Antibody Fv design against a YgiT-type zinc finger protein

An aspartate near the start of a helix, touched by both antibody chains, marks the site on this target, a YgiT-type zinc finger protein from Chloroflexota. All structures and outcomes here are computed rather than measured, so real binding may differ.

Target sequence: MNEHVCRTCGGPLEAQRVTRLQQYAGHWYLIENVPALVCRQCGEQYFTPDAHDLVVDLVSGGGEPVRTEMVAVYDAERSST

Starting design: VH: QVQLQQSRAELARPGASVKMSCKASGYTFTSLLIQWVKQRPGQALEWIGYILTRSGITKNNQKFKDKATLTADKSSSTAYMQLSSLTSDDSAVYYCARNTEYDSYWGQGTTLTVSS VL: DIVLTQSPAILSVTPGDSVSLSCRASQSIILFLHWYQQRSHESPRLLITYALSRLSGIPSRFSGNGSGTDFTLNINSVETEDFGMYFCQQNKEYPYTFGGGTKLEIK

In silico complex, binder last:
């Protein structure tokens, strides 16, 4: 048994790098390799204040993207496909 | 290999200012933040703050808000800390550091001695 | 500010002994607790992140335990190179803080 627990569900927490999906100024960004604690049971994620600052800095301050991706957009009100 | 090379020891008088440097090599300087830490002789470490080296945005411990000013120069891959209005309480070793959950790199420290 | 209280302040042991160093936080920091070693005349060295995770290159005799407010660093079979200061540090919230340290010294 892990000795650390999720504050939401009581499940075990594990240190991981995660991908964050972040909206800023009307655009979506993926930020890879963000350090987090992740609950293996419920998936709740916990971040340090400096991890937050790095994400905001990248998306707001014109960091150079490593690549761009095409994203399919679906409208849930168009369920007749 | 990753290195943080700090500037040499400083001797200063009360009321003066000093600016010490932390030159990074062996990694992309703008990809991570640089932290600054104070250690007085025989005492614990104190967190001063950090700088986001890409943008120059800082986060400072309120205790050091009017004492320490953090800057970075991307072209030389160097972070700086300026200490102002020096007193004997500022005599310490100052470290710069770059830590992740996988790696930990610390400069060798810069000793500041403030004496009249 | 979150206060980290380390105990004991000094721990005198013989190489081969096993020891436990305590760090207590004044409020819950979940697992945002990190352990540093500082040998005499050296820079600090990160040993354990997120209370439990040993960094690459750190000997397996070092292990971390605990969560919330009570944390322990264990050193099984202390080696001569392990003598020095040990600090805990939290990054749950600003300002980040360090404990007062435990000196591990030869008996």
């Amino acid at each position: 048994m892990n000795e650390h627990v999720c504050r939401t569900c009581g499940g075990p927490l594990e240190a991981q790098r995660v991908t964050r999906l972040q909206q800023y100024a009307g655009h979506w960004y993926l930020i890879e390799n963000v350090p987090a604690l992740v609950c293996r049971q419920c998936g709740e994620q916990y971040f340090t204040p400096d991890a937050h600052d790095l994400v905001v800095d990248l998306v707001s301050g014109g960091g150079e993207p490593v690549r761009t991706e095409m994203v399919a957009v679906y409208d849930a009100e168009r369920s007749s496909t | 290999q990753v290195q943080l090379q700090q500037s040499r020891a400083e001797l200063a008088r009360p009321g003066a200012s000093v600016k010490m440097s932390c030159k990074a090599s062996g990694y992309t300087f703008t990809s991570l933040l640089i932290q600054w830490v104070k250690q007085r002789p025989g005492q614990a470490l104190e967190w001063i703050g950090y700088i986001l080296t890409r943008s120059g945005i800082t986060k400072n411990n309120q205790k050091f808000k009017d004492k320490a000013t953090l800057t970075a120069d991307k072209s030389s891959s160097t972070a700086y800390m300026q200490l102002s209005s020096l007193t004997s309480d500022d005599s310490a070793v100052y470290y710069c550091a770059r830590n992740t959950e996988y790696d930990s790199y610390w400069g060798q420290g810069t000793t500041l001695t403030v004496s009249s | 500010d979150i206060v980290l209280t380390q105990s004991p302040a000094i721990l005198s042991v013989t190489p081969g002994d096993s020891v436990s160093l305590s760090c207590r936080a004044s409020q819950s920091i979940i697992l945002f607790l990190h352990w540093y070693q500082q040998r005499s005349h050296e820079s600090p060295r990160l040993l354990i992140t997120y209370a439990l995770s040993r960094l690459s290159g750190i000997p397996s005799r070092f292990s971390g335990n605990g969560s919330g407010t009570d944390f322990t660093l264990n050193i099984n079979s202390v080696e001569t190179e392990d003598f020095g200061m040990y600090f805990c540090q939290q990054n749950k919230e600003y300002p980040y803080t360090f404990g007062g340290g435990t000196k591990l010294e030869i008996k």

Numbering is sequential along each chain. Binder residues carry VH or VL, and unprefixed residues are the target's. The aspartate is D50, which initially meets VH L33, VH Y50 and VL Y96. CDR-H2 lies along the same helix at D53, L54 and D57, CDR-H3 reaches R17, and CDR-L1 covers a hydrophobic strand surface formed by L13, L37 and Y46. Each design is made from the running best, which begins as the starting design.

When VH T100L and VH E101A are introduced, predicted binding improves. In CDR-H3, the threonine only grazes R17, while the glutamate forms a salt bridge with it and rests against P35. Neither replacement keeps a steady target contact, and VL I30 leaves Y46, so the contacts do not explain the gain. Both substitutions carry forward.

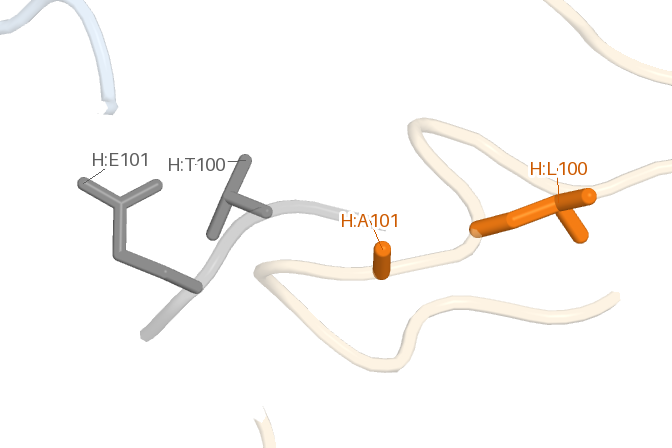
VH E101A and VH T100L, with the old binder laid onto the new pose, old side chains gray and new ones orange; target residues, blue in other close-ups, are too distant to appear. The close-ups each come from a single predicted structure, whose polar contacts are dashed; the text counts only contacts that most of the models share.

Once VH Y102D and VL K92D are made, the modelled interaction is strengthened. VH Y102 gives up a backbone hydrogen bond to R17, a hydrogen bond to D50 and contact with P35, and the new aspartate forms a salt bridge with R17. In CDR-L3, a lysine that merely brushes P49 becomes an aspartate paired with R7. VL S28 also gains a backbone hydrogen bond to R7, and VL I30 settles against R7 and L13. Matching the arginines with carboxylates plausibly helps, though the two contributions cannot be separated. Both substitutions are kept.

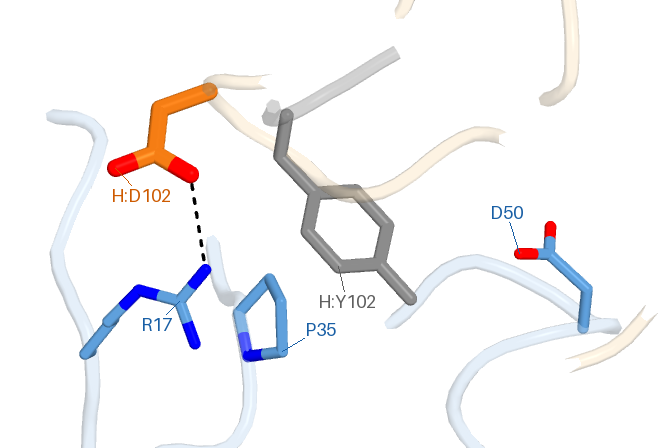
VH Y102D with target R17, P35 and D50.

For VL L31I with VL F32Y, predicted binding moves sharply downward. The isoleucine keeps L37 but loses L13, and the tyrosine keeps L37 and T48 but loses Y46 and F47. Nearby, VL I30 leaves L13 and L37, and VL S28 loses its bond to R7. Earlier branching or an added hydroxyl may be enough to unseat CDR-L1 from this hydrophobic surface. The running best stands.

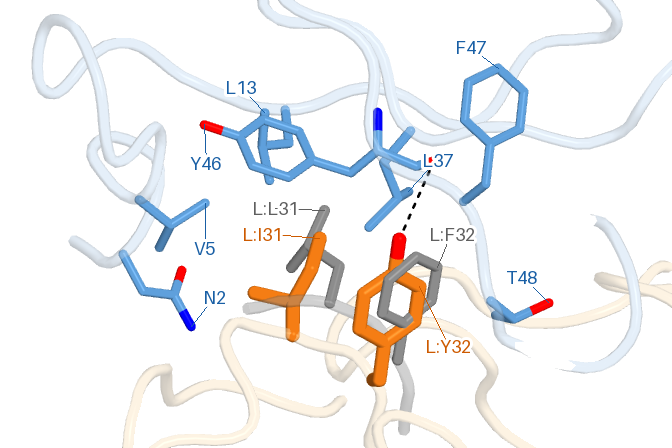
VL F32Y and VL L31I with target L13, L37, Y46, F47 and T48.

With VH D103E and VL Y94V, affinity is expected to increase. Neither acid at VH 103 has a steady target contact. The valine in CDR-L3 stays against P49 but lacks the tyrosine's hydrogen bond to D53. Meanwhile VH Y50 gains hydrogen bonds to the backbone of P49 and D50, and VH S31 gains one to D57, while VH R54 loses its packing and salt bridge with D57. The smaller side chain may let the helix sit better against VH. This design becomes the running best.

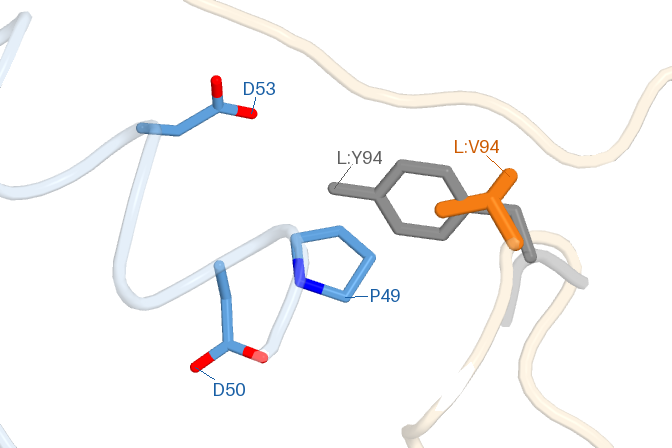
VL Y94V with target P49, D50 and D53.

With VH I57P and VL I30V applied, computed binding is greatly reduced. VH I57 lies across D53, V56 and D57, whereas proline scarcely reaches D57, and hydrogen bonds to D57 from VH S31 and VH S55 are lost. VL I30 spans V5, R7, L13, L37 and Y46, but valine retains only L13. Both changes remove nonpolar packing, so either could be responsible, and neither is kept.

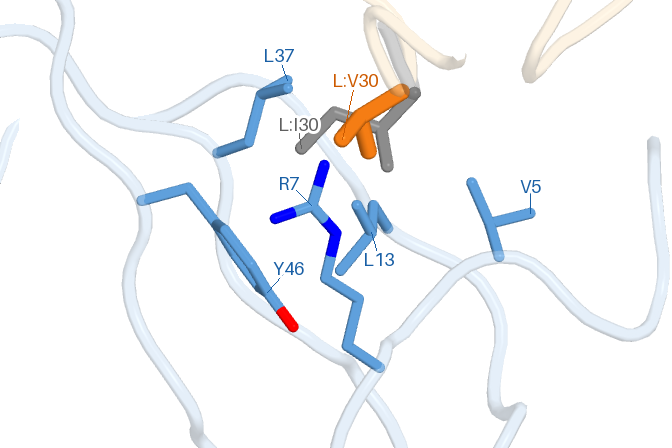
VL I30V with target V5, R7, L13, L37 and Y46.

When VL L52G and VL Y96W are introduced, the predicted complex is much weaker. Glycine removes the leucine's contact with E3. VL Y96 rests on P49 and D50 and hydrogen-bonds to both the backbone and side chain of D50, while tryptophan only leans on D50. The larger ring probably cannot reproduce the bonding geometry of the tyrosine hydroxyl. The pair is dropped.

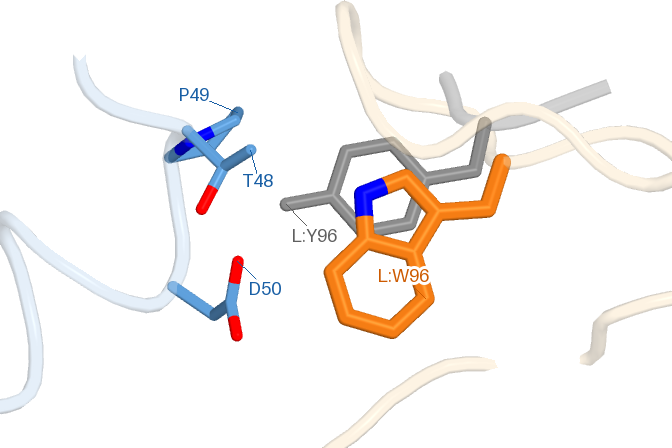
VL Y96W with target T48, P49 and D50.

When VH S31T and VL Y96R enter the running best, predicted binding is severely weakened. Threonine loses the serine's hydrogen bond to D57 and just skims L54. Arginine trades the tyrosine's packing and hydrogen bonds for a salt bridge with D50. VH R54 regains its salt bridge with D57, but VH Y50, VH S55 and VH I57 each lose a helix contact. Charge pairing seems a poor substitute for close fit here, and the running best is unchanged.

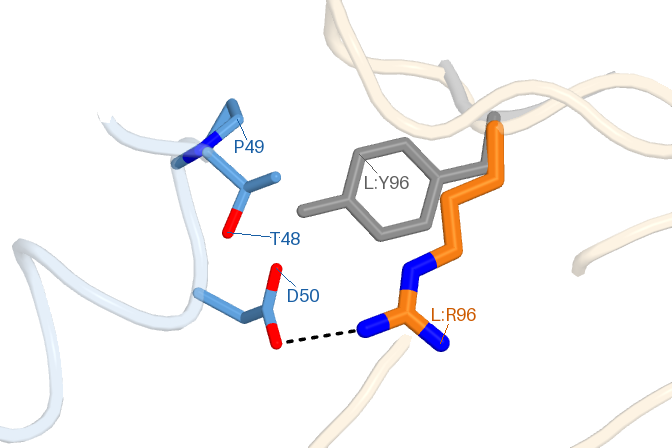
VL Y96R with target T48, P49 and D50.

Once VL L31H and VL Y50W are made, the modelled interaction is badly undermined. Histidine keeps L13 and L37 and exchanges E3 for H4. Tryptophan, in CDR-L2, adds P35 and A36 to the tyrosine's A15 and L37. These local contacts do not explain the loss. A polar ring on a hydrophobic patch may be costly, as may changes at the helix, where VH S55 loses a backbone hydrogen bond to D57 and VL Y96 its packing against D50. Neither substitution is retained.

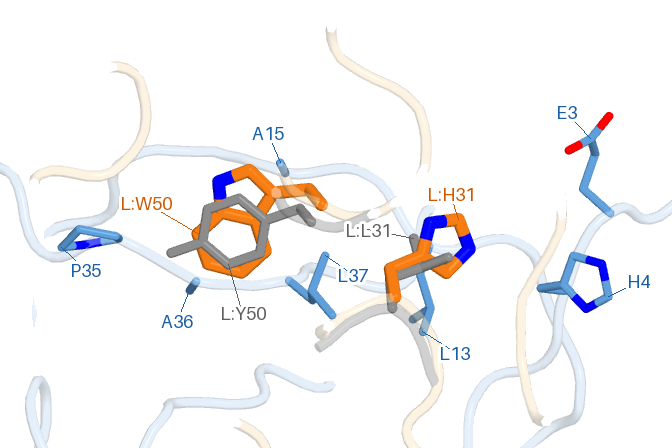
VL Y50W and VL L31H with target E3, H4, L13, A15, P35, A36 and L37.

For VL I30P with VL Y50R, the direction of predicted binding is steeply downward. Of the isoleucine's broad footprint, proline keeps only R7, and arginine holds A15 without the tyrosine's contact with L37. VL S28 loses its bond to R7, and VL L31 leaves L13. Proline may distort CDR-L1, while arginine likely covers nonpolar surface less well than a ring. The running best stays.

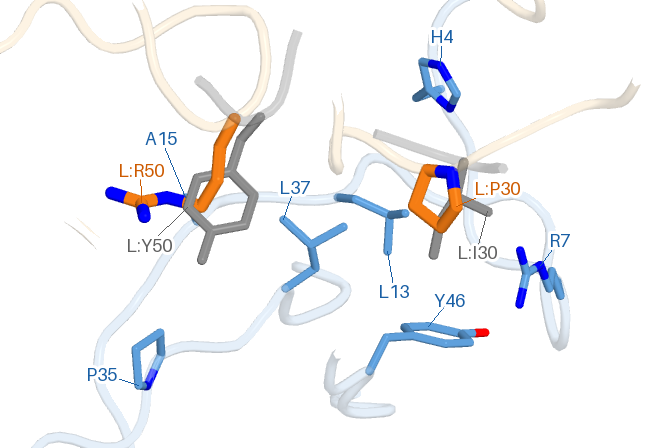
VL I30P and VL Y50R with target R7, L13, A15, L37 and Y46.

With VH A101D and VL D92K, affinity is expected to decrease greatly. Where the alanine hardly meets R17, aspartate forms a salt bridge and also touches P35, and VH R54 pairs with D57 again. Restoring the lysine, which only brushes P49, removes the salt bridge to R7, and the VL S28 bond to R7 goes too. This suggests that engaging R7 matters more than adding an acid at R17, though repulsion between VH D101 and VH D102 could contribute. Both substitutions are discarded.

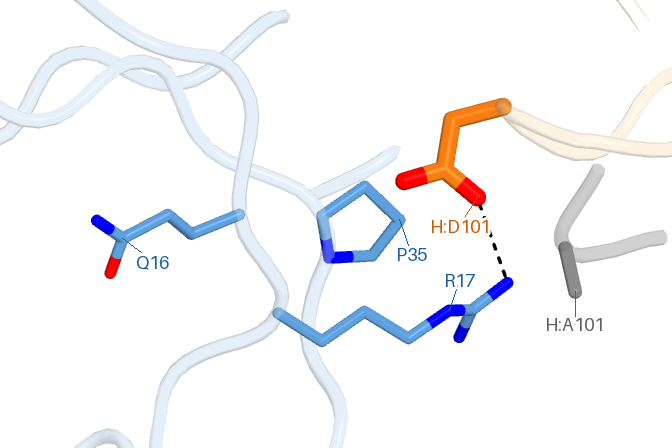
VH A101D with target Q16, R17 and P35, the old binder laid onto the new pose.

With VL I30F and VL F32L applied, modelled binding is much reduced. The new phenylalanine keeps R7, L13 and Y46 but misses V5 and L37, and the leucine keeps L37 and T48 but misses Y46 and F47. Framework residue VL S67 gains a hydrogen bond to the E3 backbone, while VL S28 loses its bond to R7. Both positions remain hydrophobic, so shape appears to matter as well. The design is set aside.

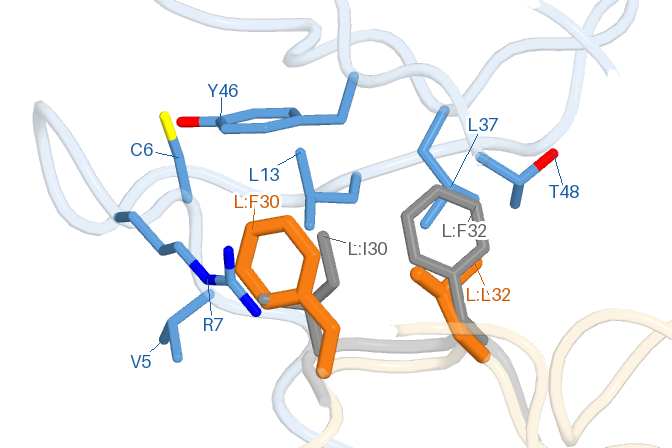
VL I30F and VL F32L with target V5, R7, L13, L37, Y46 and T48.

When VH R54H and VL Y96F are introduced, the computed complex is weaker. The arginine lies loosely near D57, L58, G61 and G63, whereas histidine sits against G61 and G62 and hydrogen-bonds to the G61 backbone. Phenylalanine preserves packing with P49 and D50 but has no hydroxyl to bond with D50, a likely cost. VH I57 also leaves V56 and D57, and VL S28 releases R7. The running best holds.

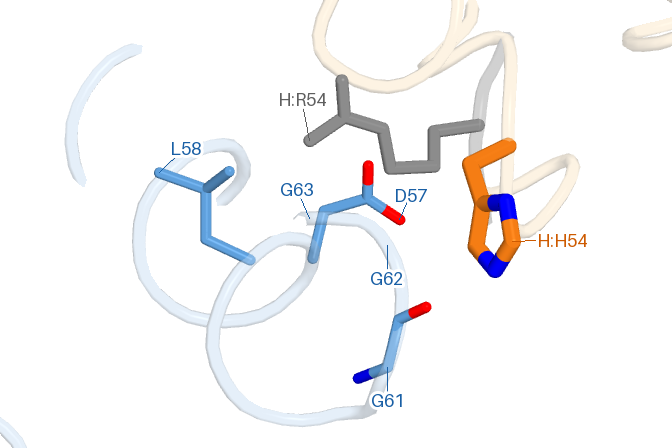
VH R54H with target D57, L58, G61, G62 and G63.

When VH L52A and VL D92E are introduced into the running best, predicted binding is weakened. The leucine covers D53, L54 and D57 along the helix, and alanine reaches only D57. Glutamate preserves the salt bridge with R7, so lost packing is the likelier cause, although the longer acid may carry its own cost. Neither goes forward.

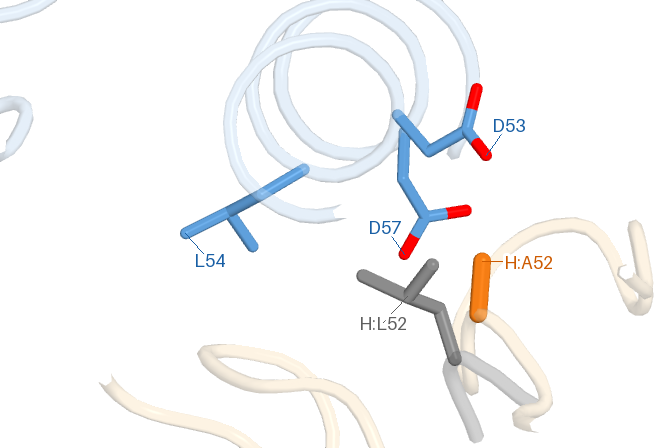
VH L52A with target D53, L54 and D57.

Once VL L52K and VL Y96D are made, the predicted interaction is severely undermined. The complex cannot be placed reliably, so it is unknown what replaces the leucine's contact with E3 or the tyrosine's hold on P49 and D50. In the earlier pose, the new aspartate would face D50, making repulsion a plausible cause. The running best is retained.

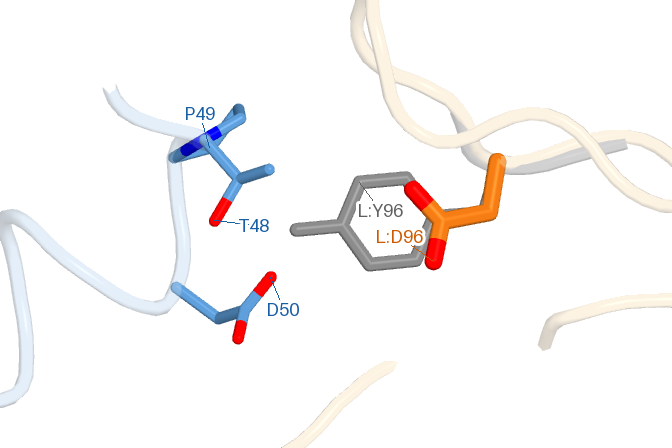
VL Y96D laid onto the earlier design's pose, with target T48, P49 and D50.

For VH L33V with VL L31F, computed binding moves far downward. In CDR-H1, leucine presses against D50, while the shorter valine only grazes D50 and L54. Phenylalanine keeps L13 and L37 but loses E3, and VH I57 slips off V56. These changes are modest for so large a drop and explain it only partly. The pair is not kept.

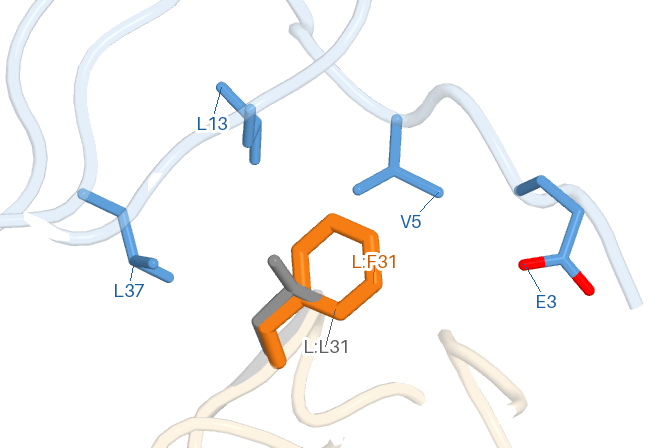
VL L31F with target E3, V5, L13 and L37.

With VH Y50I and VL Y96N, affinity is expected to fall sharply. VH Y50 lies against D50 and D53 and hydrogen-bonds to D53 and to the backbone of P49 and D50, whereas isoleucine makes only glancing contact with the two aspartates. Asparagine likewise loses the packing and bonds of VL Y96 and scarcely reaches D50. VH K59 gains packing against D53, but VH I57 comes off the helix. Removing both tyrosines probably dismantles the polar network around D50, and the running best remains.

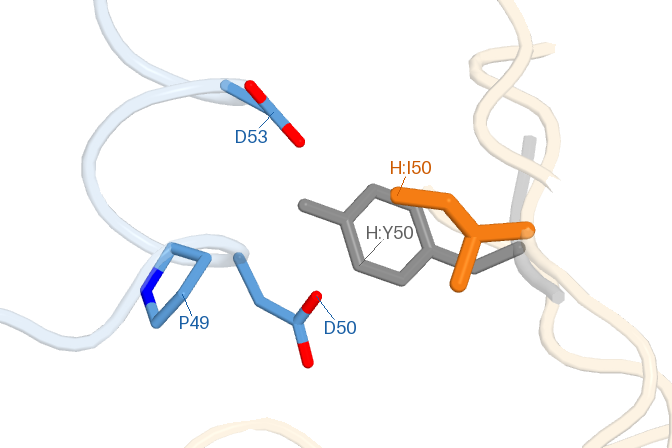
VH Y50I with target P49, D50 and D53.

With VL L31P and VL N91D applied, predicted binding is strongly reduced. Proline keeps L13 and L37 and swaps E3 for H4. VL Y50 and VL L52 gain contacts with H4, and VL S67 bonds to the E3 backbone, but VL I30 loses L37. The aspartate touches T48 as the asparagine does, yet brings negative charge close to D50. Repulsion, a constrained CDR-L1 or both may account for the result. Neither substitution is adopted.

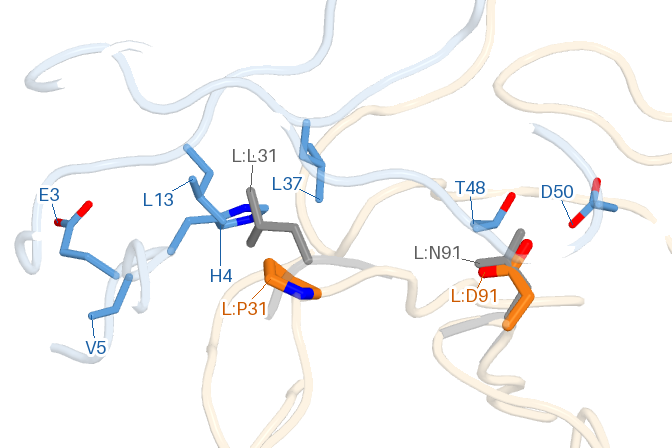
VL L31P and VL N91D with target E3, H4, L13, L37, T48 and D50.

The overall best design carries VH T100L, VH E101A, VH Y102D, VH D103E, VL K92D and VL Y94V. It is predicted to bind far better than the starting design, and its interface is modelled with confidence.

Final design: VH: QVQLQQSRAELARPGASVKMSCKASGYTFTSLLIQWVKQRPGQALEWIGYILTRSGITKNNQKFKDKATLTADKSSSTAYMQLSSLTSDDSAVYYCARNLADESYWGQGTTLTVSS VL: DIVLTQSPAILSVTPGDSVSLSCRASQSIILFLHWYQQRSHESPRLLITYALSRLSGIPSRFSGNGSGTDFTLNINSVETEDFGMYFCQQNDEVPYTFGGGTKLEIK

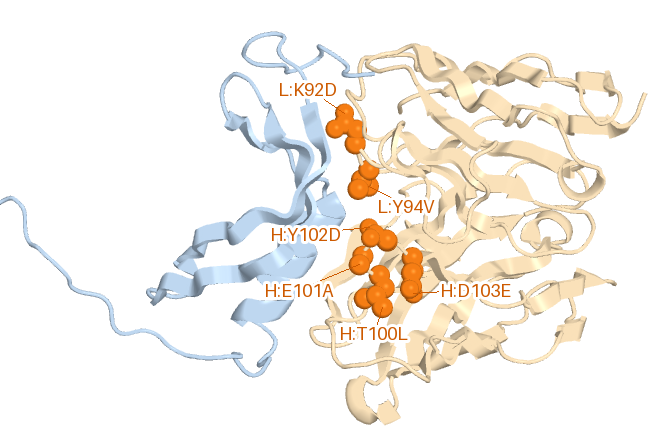
The whole final complex, with the target pale blue, the binder pale orange and side chains that differ from the start as orange spheres.

Because the substitutions come in pairs, preferences at single positions are inferences. Around P49 and D50, the predictions favor tyrosines at VL 96 and VH 50, which combine ring packing with hydrogen bonds, supported by leucine at VH 33 and a compact valine at VL 94. Farther along the helix, they favor full-sized aliphatic side chains at VH 52 and VH 57, with serines at VH 31 and VH 55 bonding to D57. On the strand surface around L13, L37 and Y46, they favor the particular shapes of VL I30, VL L31, VL F32 and VL Y50. The target's arginines are best met by aspartates, VL D92 for R7 and VH D102 for R17.

The predictions disfavor acids beside D50, a positive charge facing R7, prolines in the contacting parts of CDR-L1 and CDR-H2, and shortening or reshaping the hydrophobic side chains that already fit. They also weigh against giving up close packing and hydrogen bonds for an extra salt bridge.